# A nanobody against a Glomeromycetes HTH CENPB-type domain

The nanobody covers a mostly helical surface of an HTH CENPB-type domain-containing protein from Glomeromycetes, where aromatic and sulfur-containing side chains lie among polar and charged ones. All structures here are computed, and effects on binding are estimated from them rather than measured.

Target sequence: MSTNIISESKRIIPEIKTLLECMFHTGIANPRQKMSAQEMREELLLRESRGEINIDDIPKESTIANWITTFSRKWKQSMALRNIEEAEKE

Starting nanobody: QVQLVESGGGLVQPGGSLRLSCAASRSLFDFVMVGWYRQAPGKERESVASHFIDGFTKYADSVKGRFTISRDNAKNTVYLQMNSLKPEDTAVYYCTTADRRTRVLSWGQGTQVTVSS

Predicted starting complex, target first:
Amino acid sequence: MSTNIISESKRIIPEIKTLLECMFHTGIANPRQKMSAQEMREELLLRESRGEINIDDIPKESTIANWITTFSRKWKQSMALRNIEEAEKE
Amino acid sequence: QVQLVESGGGLVQPGGSLRLSCAASRSLFDFVMVGWYRQAPGKERESVASHFIDGFTKYADSVKGRFTISRDNAKNTVYLQMNSLKPEDTAVYYCTTADRRTRVLSWGQGTQVTVSS
Repeated sequence: MSTNIISESKRIIPEIKTLLECMFHTGIANPRQKMSAQEMREELLLRESRGEINIDDIPKESTIANWITTFSRKWKQSMALRNIEEAEKE
Repeated sequence: QVQLVESGGGLVQPGGSLRLSCAASRSLFDFVMVGWYRQAPGKERESVASHFIDGFTKYADSVKGRFTISRDNAKNTVYLQMNSLKPEDTAVYYCTTADRRTRVLSWGQGTQVTVSS
């Protein structure tokens, strides 16, 4: 049973999370291609218009903005560890 | 567009190890993401491990500490080292790439991994 109270903010399903991660990492690799939450949502809507994803799975812009903030912290932590490991291999 | 050739699957006993390989027909730097997905019978396909162009890696919780994704840029090859295999790891494993420009996903044909108890 789905309730409006419990489902005020849907979890980002794994497929959409992968797309958001790809868009995020594109911006890390090339800062000129960095995308805002609005731009990320627009990309998801384009994919929906081509039948690649379901409109019901597209998060609100505010949800994407919060995700970007949280993921950026995780990314920084992970890259600090990776830089240590990469230096050890050289 | 891109050909992905997977190898290394097979039958293994619980606790065993396998190393999957995926040879790409293009430079791995053409992809923002390279990775592995799997699909068990009657289940939805799930991400297992991903390696992003900026070096970030991500693992499914169920495989953390047991599986390691790596890449050899000179050989355009992605690897998945699978240790401490369990019956629930039984699935078809797919090599996956996301195009750097379009982010369109490409998939290999899959390789069967069977862990018999």

Numbering is sequential along each chain rather than by an antibody scheme, and all mutations are in the binder. At the start, binder CDR2 residues F52, D54 and F56 surround target H25, while binder K58 forms a salt bridge with target E21. V32 in CDR1 and R103 in CDR3 both meet target C22, and framework Y37 hydrogen-bonds to target T18.

## CDR2 and CDR1 around target H25

F52->H in CDR2 weakens predicted affinity for the target. The phenylalanine rests against target E21, C22 and H25, whereas the histidine variant cannot be placed reliably. A smaller, more polar ring may cover this patch less well.

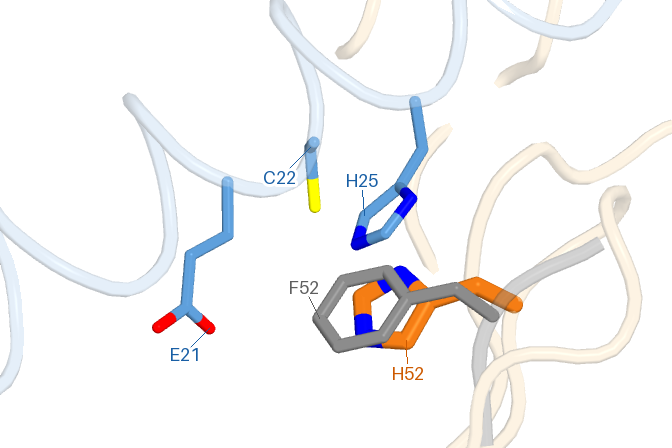
F52->H beside target E21, C22 and H25, with the old side chain gray, the new one orange and target residues blue. Throughout, dashed lines are the polar contacts of just the one model drawn; a bond that most other predictions lack is treated as absent in the text.

Against the target, the F56->Y variant is predicted to perform better than the starting design, and it is carried forward. Both CDR2 rings contact target H25, F71, W75 and S78. The contact with target M79 disappears, and binder M33 now reaches target C22. The added hydroxyl shows no hydrogen bond, so the gain may reflect a shift in seating.

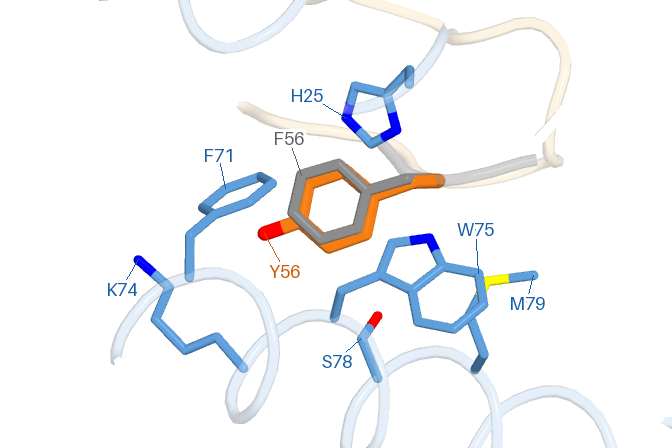
F56->Y among target H25, F71, W75, S78 and M79.

The G55->V variant is expected to bind far less strongly than the best design so far. This CDR2 glycine only grazes target R82, yet valine leaves no dependable binding orientation. A branched side chain may crowd the interface or strain the loop.

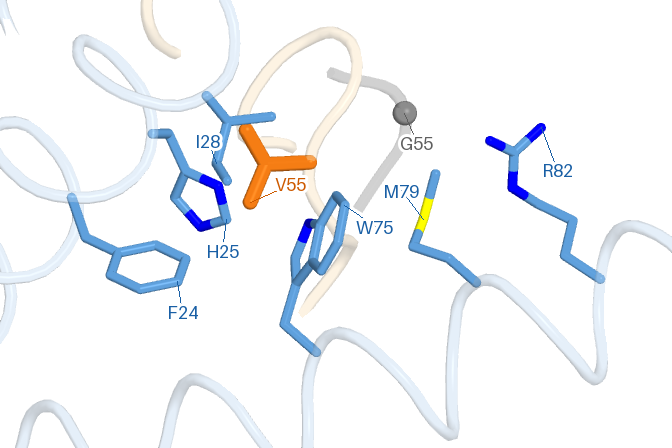
G55->V laid onto the earlier design's pose, near target I28, W75, M79 and R82.

If V32->I and Y56->F are made together, the best design so far remains much the better predicted binder. In CDR1, isoleucine keeps valine's contacts with target C22 and H25 and adds target T26, which also gains a hydrogen bond from binder R103. F56 retains the tyrosine's partners, but binder M33 leaves target C22. These contacts do not explain so large a loss.

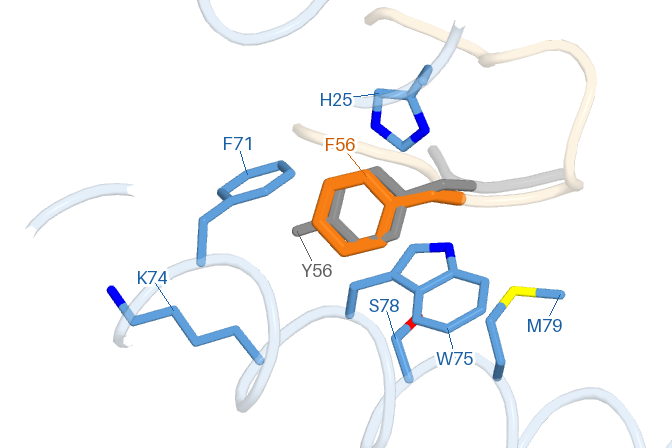
Y56->F near target H25, F71, W75 and S78.

D54->N in CDR2 sharply weakens predicted affinity. Aspartate hydrogen-bonds to target H25 and W75 and lies against target I28, while the asparagine variant has no convincing fit. The two side chains are similar in size, which suggests that the charge or the paired acceptor oxygens matter.

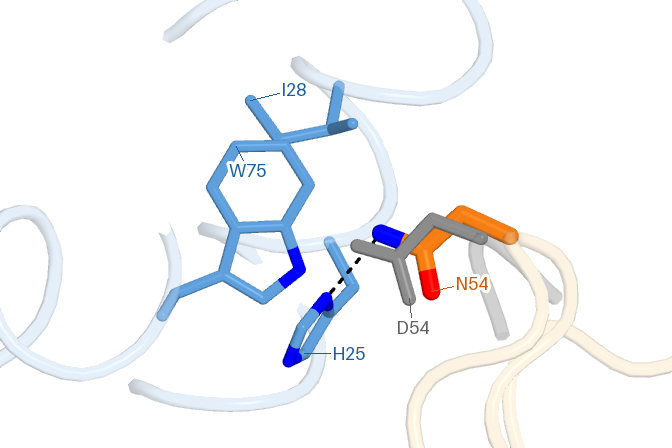
D54->N beside target H25, I28 and W75.

The variant combining V32->L and Y56->F performs far worse in the predictions than the best design so far. Valine meets target C22 and H25 and tyrosine meets the target's aromatic patch, but their replacements yield no trustworthy complex. Leucine may be too bulky, although its effect is not isolated.

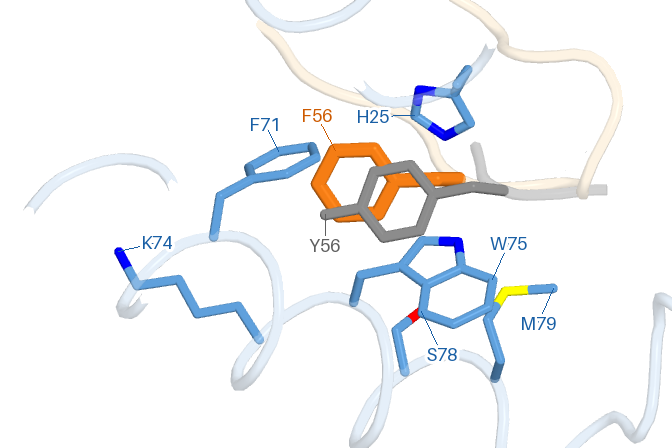
Y56->F with target H25, F71, W75 and S78.

## CDR3 and CDR2 beside target C22

The R103->V variant is modelled as binding less strongly than the best design so far. In CDR3, arginine contacts target C22 and M23, close to the like charge of target R47. Valine removes that charge but trades target M23 for L19, and binder M33 loses target C22. The shorter reach may outweigh any relief from repulsion.

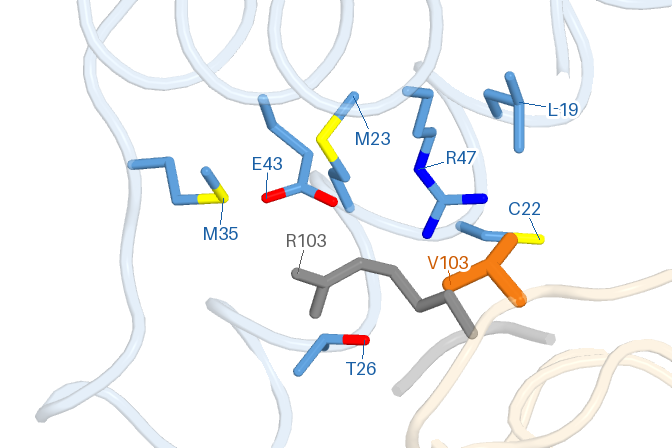
R103->V near target L19, C22, M23 and R47.

If F52->L is made, the best design so far is expected to remain the stronger binder by a wide margin. The ring's contacts with target E21, C22 and H25 give way to an uncertain placement. Together with the histidine result, this suggests a need for a side chain that is both flat and nonpolar.

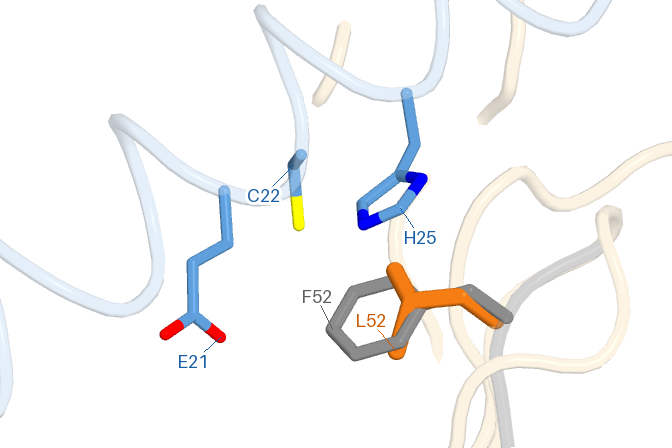
F52->L beside target E21, C22 and H25.

## The target's charged edge and aromatic patch

V104->Y in CDR3 improves predicted affinity and is retained alongside Y56. Valine makes no lasting contact, whereas tyrosine lies against target loop residue E52 and hydrogen-bonds to it. The long ring and its hydroxyl plausibly extend the interface to a charged edge beyond valine's reach.

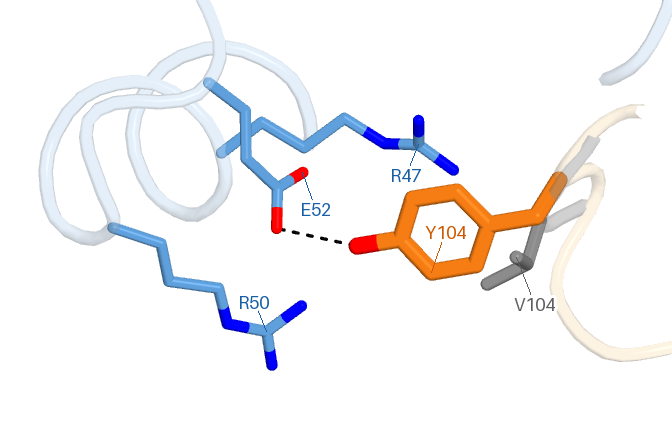
V104->Y near target R47, R50 and E52.

Against the target, the Y56->I variant is predicted to perform far worse than the best design so far. Tyrosine spans target H25, F71, W75 and S78, and with isoleucine no reliable complex emerges. A branched aliphatic group probably substitutes poorly for a ring among these aromatic neighbours.

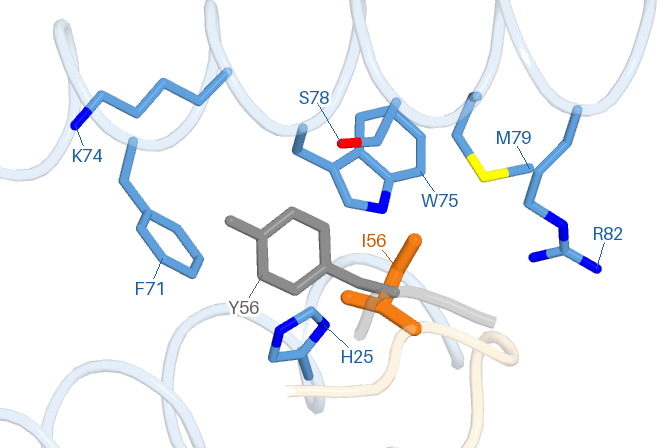
Y56->I among target H25, F71, W75 and S78.

## CDR3 and CDR2 across the helical face

The variant carrying R100->L and R103->Q is expected to bind more strongly than the best design so far, and both CDR3 mutations are kept. R100 only brushes target T26 and A29, whereas leucine settles against T26, with a backbone hydrogen bond. Glutamine preserves the contacts with target C22 and M23, hydrogen-bonds to T26 and removes the positive charge near target R47. Either mutation, or both, may supply the gain.

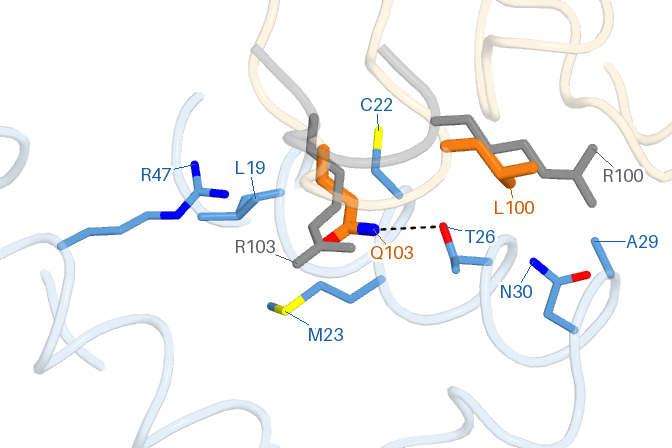
R100->L and R103->Q near target C22, M23, T26 and R47.

If D54->E is introduced, the best design so far stays well ahead in predicted binding. Glutamate keeps the hydrogen bonds to target H25 and W75 and the contact with target I28. It even adds a backbone hydrogen bond with target R82, while binder L105 reaches target T18. The contacts do not account for the large loss, though the extra methylene may introduce strain.

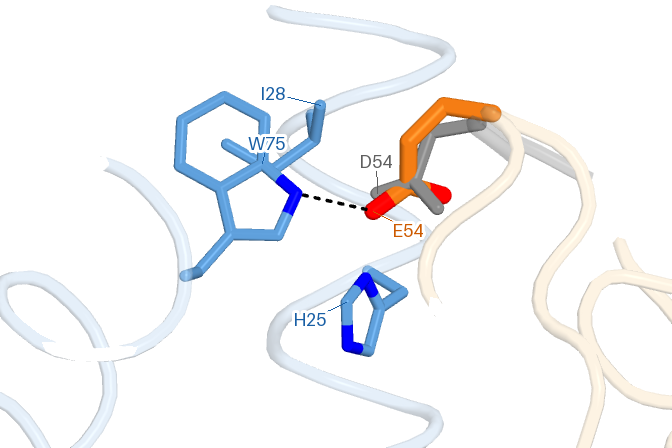
D54->E beside target H25, I28 and W75.

Y104->G greatly weakens computed affinity. In the current background, tyrosine leans on target R47 and E52 and hydrogen-bonds to target R50 and E52. Glycine sustains none of these contacts, and binder Q103 loses target M23, consistent with the ring anchoring CDR3.

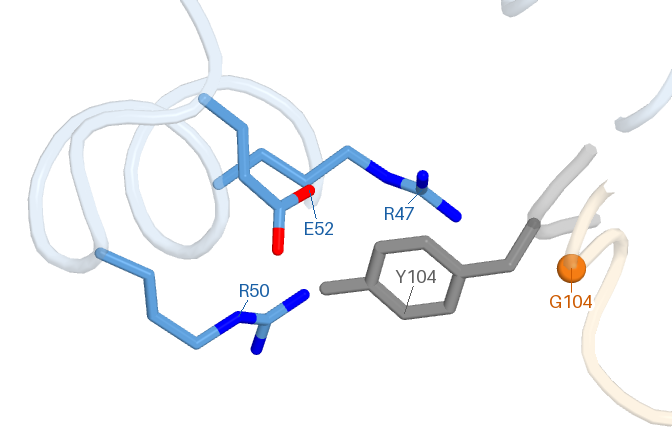
Y104->G near target R47, R50 and E52.

The D54->H variant performs far worse in the predictions than the best design so far. Histidine contacts target I28 and A29 and bonds to the A29 backbone, but gives up aspartate's hydrogen bonds to target H25 and W75. The new bond appears to be a poor exchange.

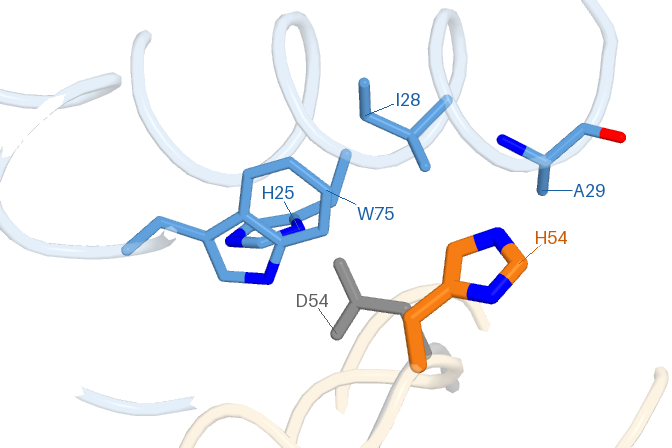
D54->H with target H25, I28, A29 and W75.

Y56->I, now in the background containing L100 and Q103, gives weaker predicted binding than the best design so far. Isoleucine keeps target H25 and S78 and gains M79, but loses the rings of target F71 and W75. Binder F52 also leaves target C22, and binder D54 leaves target I28, suggesting that a ring at position 56 helps seat CDR2.

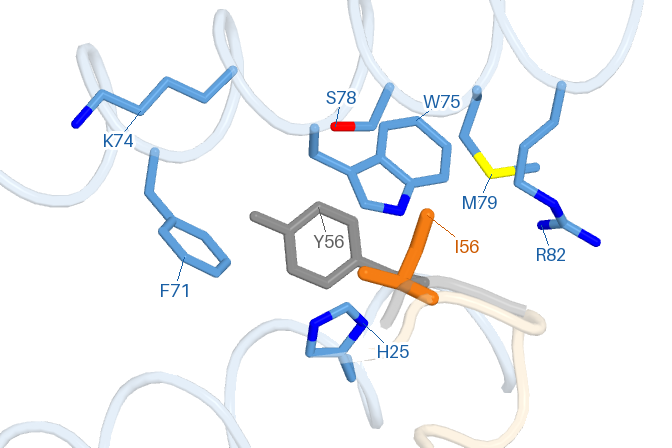
Y56->I near target H25, F71, W75, S78 and M79.

If F52->L and Y104->G are combined, the best design so far remains by far the better predicted binder. The variant lacks the rings facing target C22 and target E52, and its orientation is unresolved. Each mutation is also strongly unfavorable in its earlier, separate design.

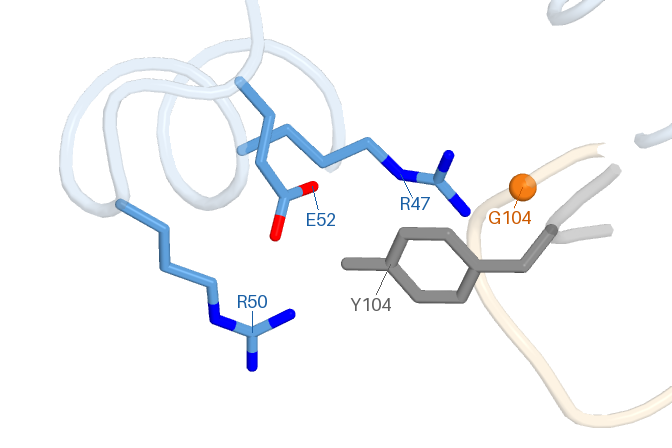
Y104->G laid onto the earlier design's pose, near target R47, R50 and E52.

D54->W severely weakens predicted affinity. The compact acceptor for target H25 and W75 becomes a bulky indole, and no credible bound arrangement results. Both crowding and lost hydrogen bonds are plausible causes.

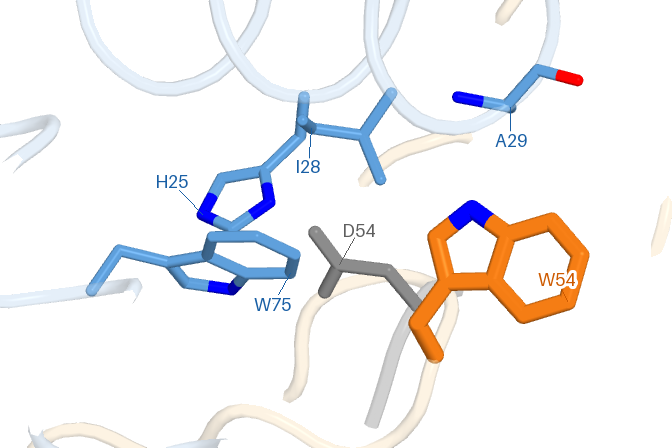
D54->W beside target H25, I28, A29 and W75.

## CDR3 at target T26

Against the target, the L100->Y variant is predicted to perform far worse than the best design so far. Tyrosine still contacts target T26 and adds target A29, but the backbone hydrogen bond with T26 disappears. The larger ring may displace the loop.

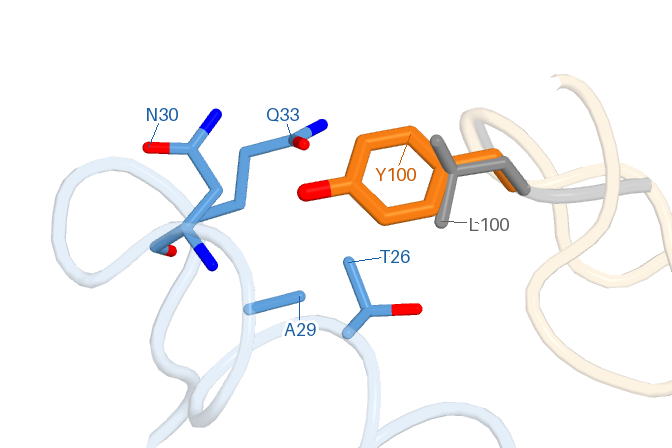
L100->Y near target T26, A29, N30 and Q33.

The L100->I variant is expected to bind about as strongly as the best design so far, and leucine stays. Isoleucine only skims target T26, A29, N30 and Q33, and it too lacks the backbone hydrogen bond. Losing that bond is therefore unlikely to explain the tyrosine result alone, and side-chain size may matter more.

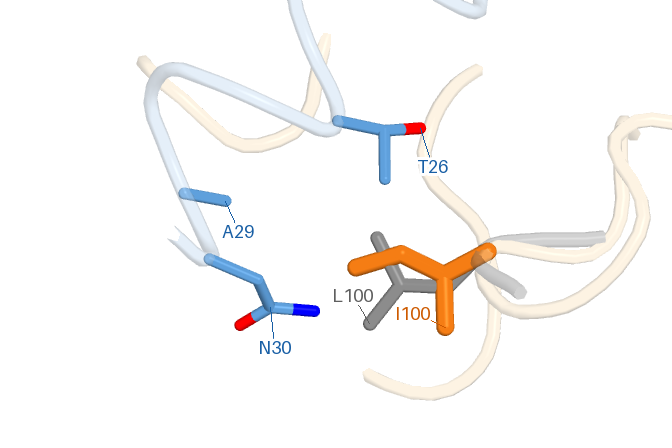
L100->I near target T26, A29 and N30.

## The complete interface

The best design overall carries F56->Y, R100->L, R103->Q and V104->Y. Its interface is modelled with confidence, and its predicted binding is far better than that of the starting nanobody.

Final nanobody: QVQLVESGGGLVQPGGSLRLSCAASRSLFDFVMVGWYRQAPGKERESVASHFIDGYTKYADSVKGRFTISRDNAKNTVYLQMNSLKPEDTAVYYCTTADLRTQYLSWGQGTQVTVSS

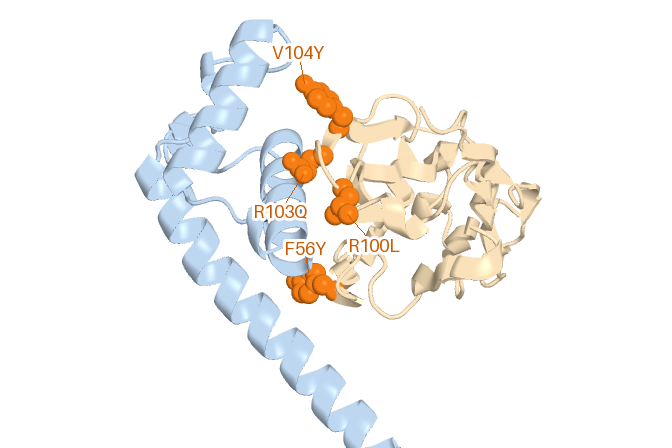
The final complex, with the target pale blue, the binder pale orange and side chains that differ from the start as orange spheres.

The predictions favor a binder whose CDR2 surrounds target H25, with phenylalanine at 52, aspartate at 54 bonding to target H25 and W75, glycine at 55, and tyrosine at 56 against target F71 and W75. Binder V32 and M33 support this core at target C22, while binder Y37 and K58 engage target T18 and E21, respectively. In CDR3, the favored combination is a medium-sized aliphatic residue at 100, glutamine at 103 reaching target M23 and T26, and tyrosine at 104 meeting target R47, R50 and E52.

The predictions disfavor aliphatic replacements for the binder's rings at 52 and 56, histidine at 52, valine at 55 or 103, tyrosine at 100 and glycine at 104. Larger residues at 32 fare poorly, though they are seen only together with Y56->F. Position 54 tolerates none of the replacements tried, even those that preserve aspartate's size or its charge.